Designing an antibody against a sigma-70 region 2 protein

A tryptophan on a helix is the landmark of this site, with lysines, an arginine and leucines nearby. It belongs to the RNA polymerase sigma-70 region 2 domain-containing protein of bacterium HR14, and the binder is an antibody Fv. All structures and binding outcomes here come from computer prediction, not from measurement.

Target sequence: MDIGVELLETLERLFERAKRICLKKGLNEQDAEDCAAEVRLHLLLHLQRGGLISYAYFLHVLRGCLADFWNSQLPTVPLEVADLCGGGSHSPSWN

Starting design: VH: QVQLQESGPGLVKPSQTLSLTCTVSAYSSSGGVYWNWIRQHPGKGLEWIGYINNNGNTNYNPSLKSRVTISRDTSKNQFSLKLSSVTAADTAVYYCARDDVLSDIDSWGQGTTLTVSS VL: DIQMTQSPSSLSASVGDRVTITCRASQNVYSRLAWYQQKPGKVPKPLIYSASFLQSGVPSRFSGSGSGTDFTLTISSLQPEDVATYFCHQFNPYSSTFGAGTKLELK

Predicted structure:
Amino acid sequence: MDIGVELLETLERLFERAKRICLKKGLNEQDAEDCAAEVRLHLLLHLQRGGLISYAYFLHVLRGCLADFWNSQLPTVPLEVADLCGGGSHSPSWN
Amino acid sequence: QVQLQESGPGLVKPSQTLSLTCTVSAYSSSGGVYWNWIRQHPGKGLEWIGYINNNGNTNYNPSLKSRVTISRDTSKNQFSLKLSSVTAADTAVYYCARDDVLSDIDSWGQGTTLTVSS
Amino acid sequence: DIQMTQSPSSLSASVGDRVTITCRASQNVYSRLAWYQQKPGKVPKPLIYSASFLQSGVPSRFSGSGSGTDFTLTISSLQPEDVATYFCHQFNPYSSTFGAGTKLELK
């Protein structure tokens, strides 16, 4: 599978755009780069499966990757509390 | 394009638990979406209550946290608010809203008025 | 928690005037700032997202600017239908805060 020069340039522009958006949303430089790299990887895999990249699809992928970083910053629950703790648990899955 | 509709009792007595439901017209399994409850007291501004996201994670306004539970029923395209031990101070219009990580709040429900009166 | 201070609390302006409403965050919110319009008896309507981007269907006379802590909503030429209360809003997974609102009236 050969990704043409034009598609590679498109992926790089979308990487830079994703990084800029992540920085505007408050991710630090490293997290913004990591998020943008994850977006680029998803887009590359989509192309390798014969998919097409639209701006709407790019935003769909970016939305998911950015949310993963945002949600990873939520407070953690101690394992013994999050596991089989009785009612009143603040576990995210059912509280 | 997503439409949201609140439903609930309209009138609740002090000390009871308010229970509201928001029905979402489109499927709700997109990433990066936060389903919010927001209220507006008579003649006043908007107060955030809390959210539930598509992973089931919740977060609440610290001033209400001890009385609030937000839950989701994905099979019915619904999410719900329970607010316990209500007082007259909880009288407000209650809105559900869709917050998107990229476009912020892009959809509001029509609001439902809750009155707390004995 | 992040406080959002909105000013002025109210203002009157004439049709055709340039109107400026400001919002100040107590902490850096980057560009995580949105603006909403609420007409009397109506639900809030999205106007601006990410500080400066128009929501779909919003007239081009509305614009947003700023980043960090200081933000501005501008109406370049006020129309009668712009009479409303305007709210700013910031959001992250830990905090969601609205400004107290700016009531805009016609002279």

Numbering is sequential along each chain. Antibody residues are marked VH or VL, and unmarked residues are the target's. Each design is compared with the template, the best design so far.

What follows from VH D100->N, VL S31->N and VL Y94->R? In the starting design, the aspartate forms a salt bridge with R63, the serine shares a backbone hydrogen bond with K24, and the tyrosine lies along Q73, L74 and P75. The modelled interaction gets much weaker, with no reliable pose. Removing an acid and adding an arginine plausibly suits this basic site poorly.

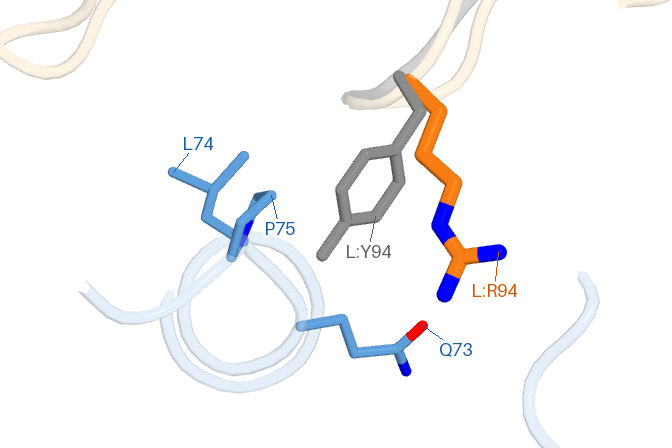
VL Y94->R near Q73, L74 and P75, overlaid on the template's pose, with the old side chain gray, the new one orange and target residues blue. The close-ups each come from a single predicted structure, whose polar contacts are dashed; a bond that most other predictions lack is treated as absent in the text.

How do VH V101->L, VH D104->A and VL F53->I fare? The valine nestles among R63, L66 and W70, the aspartate pairs with K25, and the phenylalanine grazes K24. This design is expected to be a far weaker binder and has no dependable placement. Alanine cannot keep the salt bridge, and leucine may crowd the valine's niche.

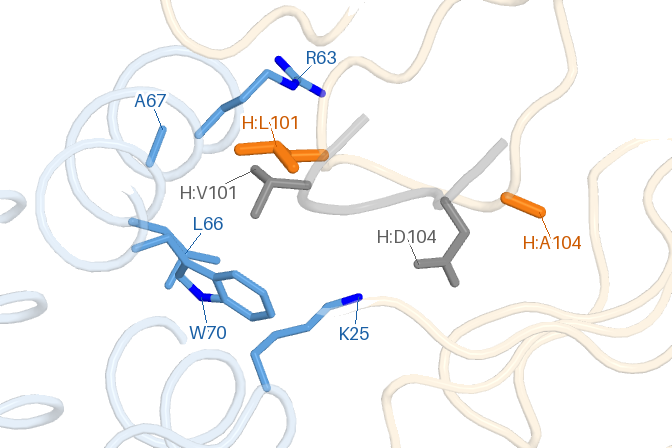
VH V101->L and VH D104->A overlaid on the template's pose, with K25, R63, L66 and W70.

What about VH G32->K, VH Y34->V and VH N55->H? The glycine skims R63 and A67, the tyrosine hydrogen-bonds to N71, and the asparagine just reaches N71. The set is predicted to destabilize the complex greatly, leaving the pose uncertain. Lysine near R63 could bring both crowding and repulsion, while valine cannot supply the hydrogen bond.

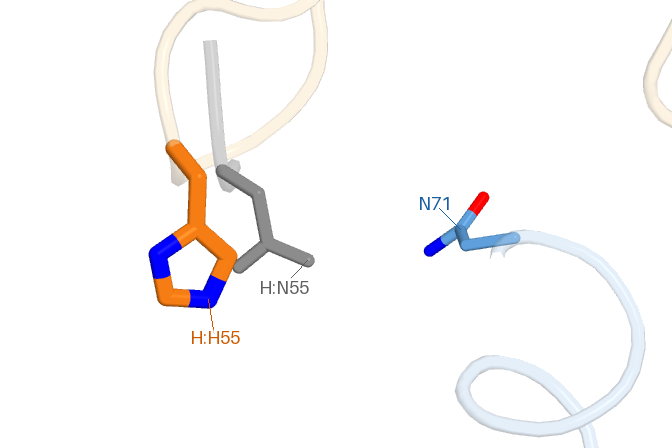
VH N55->H beside N71, overlaid on the template's pose.

What happens with VH N59->I, VL F53->Y and VL Y94->N? The asparagine has no lasting target contact, the phenylalanine brushes K24, and the tyrosine hydrogen-bonds to the backbone of Q73 and L74. The modelled interaction gets stronger, and this design becomes the template. VH I59 rests against L74 and VL Y53 hydrogen-bonds to K24, while VL N94 only grazes L74. The new hydrophobic and polar contacts together seem to outweigh what is given up.

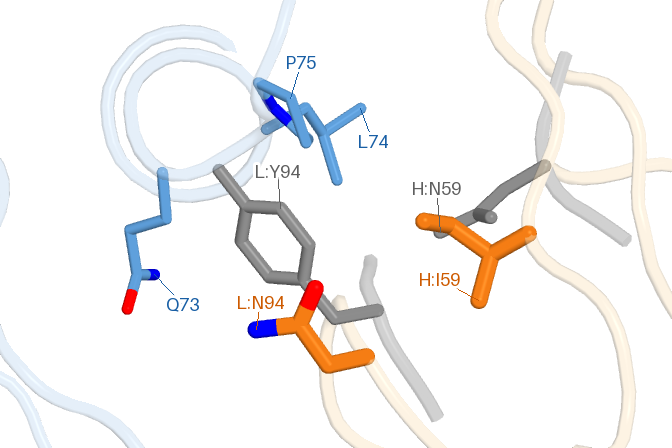
VL Y94->N and VH N59->I beside Q73, L74 and P75.

Where do VH G31->P, VH V33->E and VH Y34->F lead? The glycine lightly touches A67, the valine makes no regular contact, and the tyrosine meets both W70 and N71. Predicted binding is about unchanged, so the template stays. Proline leans on H60, R63 and G64, glutamate finds no steady partner, and phenylalanine keeps W70 but loses the N71 hydrogen bond. Gain and loss may cancel.

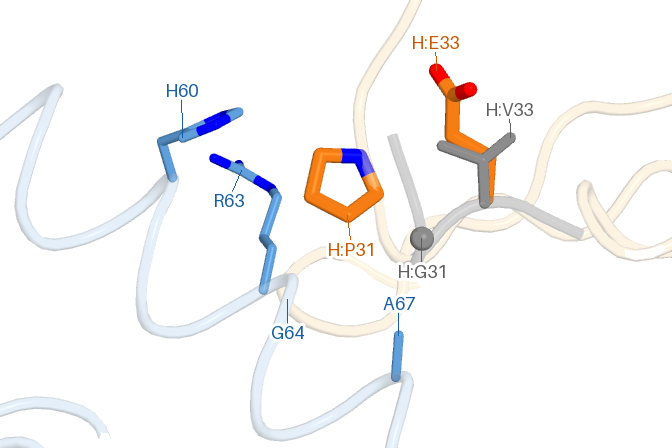
VH G31->P and VH V33->E with H60, R63, G64 and A67.

How does the template respond to VH G32->D, VL Y53->F and VL N94->F? The glycine sits by R63 and A67, the tyrosine bonds to K24, and the asparagine is at the edge of L74. A much weaker binder is expected, with no settled pose. The bond to K24 necessarily goes, but the starting design also has phenylalanine there, so suspicion falls more on the other two mutations.

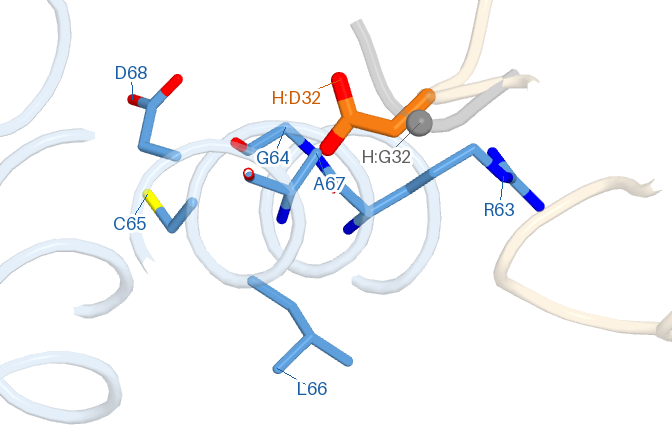
VH G32->D overlaid on the template's pose, beside the stretch from R63 to D68.

What comes of VH G32->F, VH Y34->F and VH S103->I? The glycine borders R63 and A67, the tyrosine engages W70 and N71, and the serine has no consistent contact. These are predicted to destabilize the complex severely, and no trustworthy pose emerges. Basic, acidic and aromatic replacements of VH G32 have now all accompanied large losses, suggesting a need for glycine's smallness or flexibility, though none is tested alone.

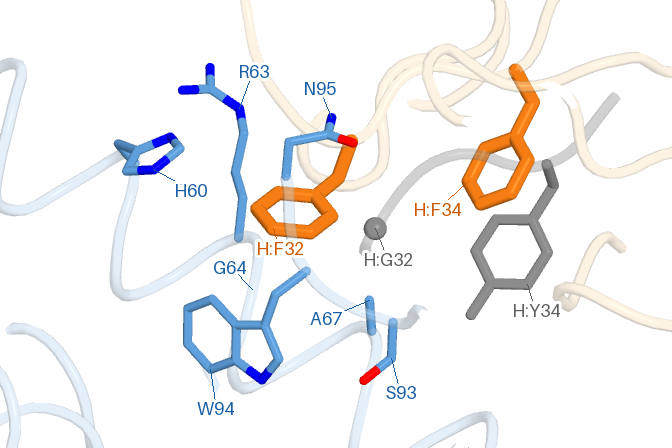
VH G32->F and VH Y34->F with target residues including H60, R63, G64 and A67.

What is the effect of VH G31->Y, VH N57->L and VL S31->R? The glycine grazes A67, the asparagine lies against L74, and the serine holds the K24 backbone. The modelled interaction gets weaker. Tyrosine reaches G64, A67 and D68, and arginine spans K24 to G26, but the antibody shifts. Both hydrogen bonds to N71, from VH Y34 and VH N53, disappear, VH L57 and VH I59 miss L74, and VH R98 approaches the like-charged R63. The larger side chains may gain contacts at the expense of the overall fit.

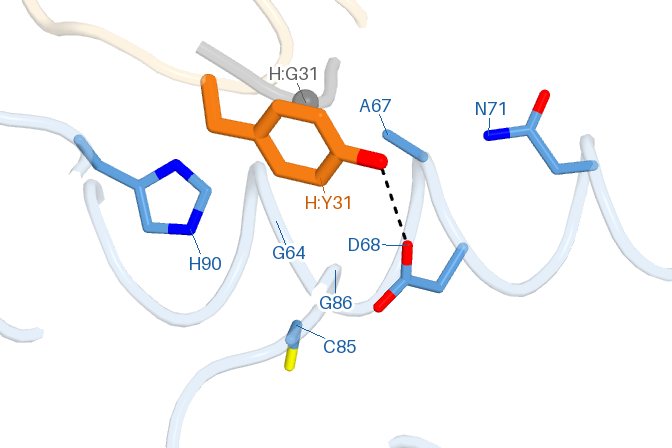
VH G31->Y with target residues including G64, A67, D68 and N71.

What do VH S30->Q, VH D100->E and VL R32->V do? The serine brushes R63 and the aspartate pairs with it, while the arginine hydrogen-bonds to the K25 backbone and lies against W70 and target W94. The design is expected to be a far weaker binder, and its placement is unresolved. Glutamate keeps the charge but may be too long, and valine lacks arginine's reach and hydrogen-bonding groups.

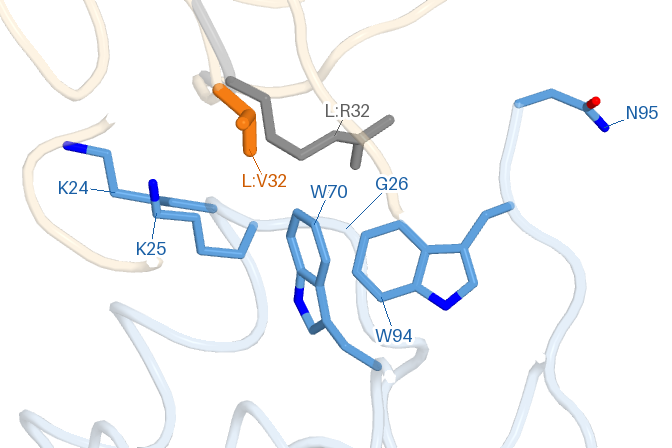
VL R32->V overlaid on the template's pose, with target K25, W70 and W94.

And if VL R32->V comes with VH Y51->W and VH N57->D? The arginine links K25 and W70, the tyrosine skims L74, and the asparagine rests on it. Again the modelled interaction weakens sharply, without a credible pose. The shared mutation is a natural suspect, although a charge beside hydrophobic L74 could also hurt.

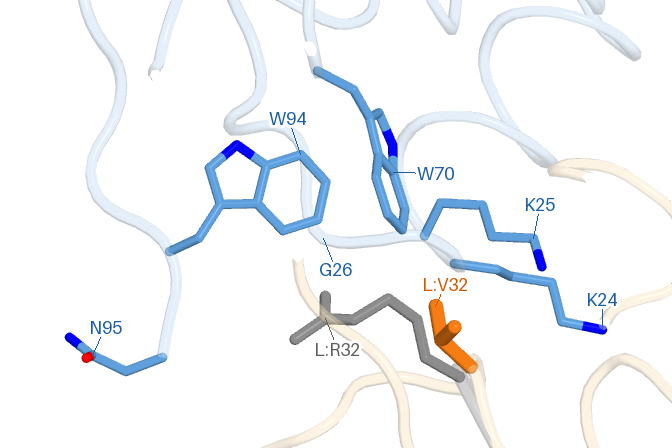
VL R32->V overlaid on the template's pose, near K24, K25, G26 and W70.

How do VH S30->A, VL N28->R and VL Y30->F turn out? The serine and asparagine make glancing contact with R63 and N95 respectively, and the tyrosine covers G26. The trio is predicted to destabilize the complex heavily, with no clear pose. These modest contacts do not explain so large a loss.

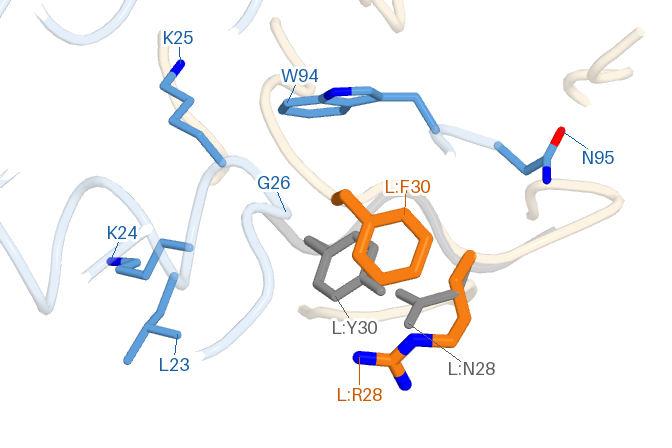
VL Y30->F and VL N28->R overlaid on the template's pose, with K24, G26 and N95.

What changes with VH Y34->L, VL S31->N and VL P93->F? The tyrosine contacts W70 and N71, the serine bonds to K24, and the proline sits against W70 and target W94. A weaker binder is expected. The antibody moves: leucine meets R63, asparagine bonds to the K25 backbone, and phenylalanine lies across R63, L66 and W70. The N71 hydrogen bonds and the VH contacts with L74 are lost, perhaps because resizing two neighbors of W70 reseats the antibody.

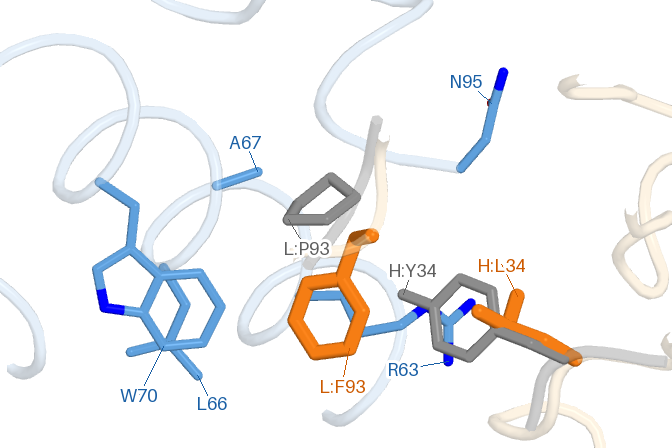
VL P93->F and VH Y34->L with R63, L66 and W70, the old binder overlaid on the new pose.

What results from VH G31->P, VL S52->D and VL F91->S? The glycine just reaches A67, the serine has no stable contact, and the phenylalanine presses on W70. The combination is predicted to stabilize the complex and becomes the template. Proline settles on A67, aspartate forms a salt bridge with K24, and VL S91 largely lets go of W70. VH L102 gains L66, VL S50 adds a backbone hydrogen bond with K24, and VL Y53 trades its hydrogen bond to K24 for packing. Charge pairing is a plausible contributor, but the three mutations cannot be separated.

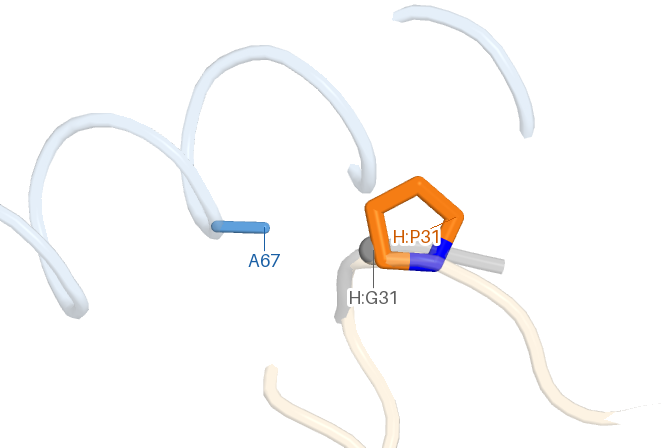
VH G31->P beside A67.

What about VH D104->H, VL S31->M and VL R32->M? The aspartate pairs with K25, the serine bonds to K24, and the arginine contacts K25 and W70. The modelled interaction gets far weaker, and the pose is undetermined. Losing the acid and two polar side chains probably leaves this lysine-rich patch poorly matched.

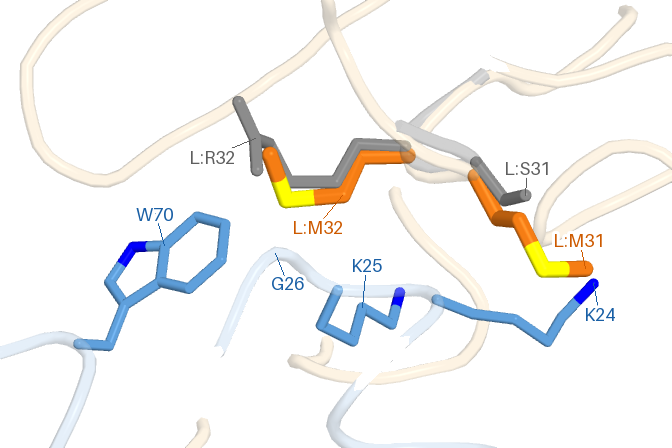
VL R32->M and VL S31->M overlaid on the template's pose, with K24, K25, G26 and W70.

How do VH V101->I, VL S31->T and VL P93->V compare? The valine fits among R63, L66 and W70, the serine holds K24, and the proline touches W70 and Q73. This design is expected to be a much weaker binder. The new residues keep largely the same partners, yet VH L102 loses L66, VL R32 loses W70, and VL S50 loses its bond to K24. Slight extra bulk may be enough to loosen neighboring contacts.

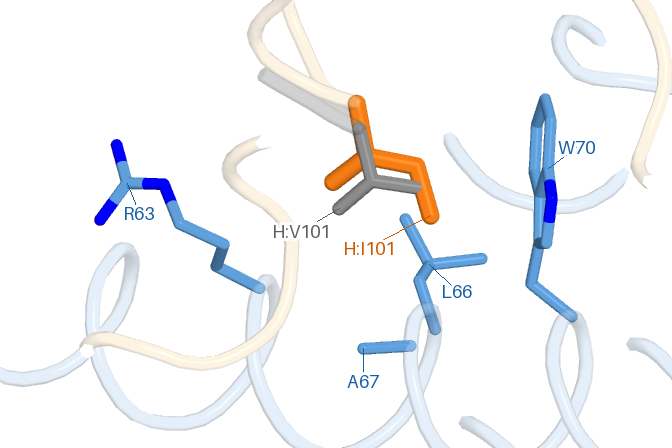
VH V101->I among R63, L66, A67 and W70.

The best design overall carries VH G31->P and N59->I with VL S52->D, F53->Y, F91->S and Y94->N. It is predicted to bind far more strongly than the starting design, with moderate confidence in the modelled interface.

Final design: VH: QVQLQESGPGLVKPSQTLSLTCTVSAYSSSPGVYWNWIRQHPGKGLEWIGYINNNGNTIYNPSLKSRVTISRDTSKNQFSLKLSSVTAADTAVYYCARDDVLSDIDSWGQGTTLTVSS VL: DIQMTQSPSSLSASVGDRVTITCRASQNVYSRLAWYQQKPGKVPKPLIYSADYLQSGVPSRFSGSGSGTDFTLTISSLQPEDVATYFCHQSNPNSSTFGAGTKLELK

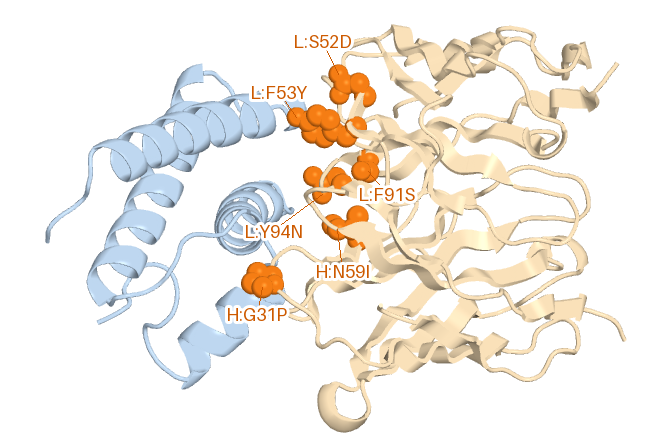
The final complex, with the target pale blue, the binder pale orange and side chains that differ from the start as orange spheres.

For this target, the predictions favor aspartates facing the basic residues: VH D100 at R63, VH D104 at K25 and VL D52 at K24. They favor closely fitted hydrophobic side chains along the helix, with VH V101 at L66 and W70 and VH L102 at L59, L62 and L66. W70 is further flanked by VH Y34, VL P93 and VL R32, which also bonds to the K25 backbone. At the edges, the favored arrangement has VH I59 on L74 and P75, VH P31 on A67, and hydrogen bonds to N71 from VH Y34 and VH N53.

Because mutations come in groups, single-position lessons remain inferences. Still, the predictions argue against replacing VH G32, VL R32 or the aspartates at VH 100 and 104, and against enlarging VH V101, VL S31 or VL P93.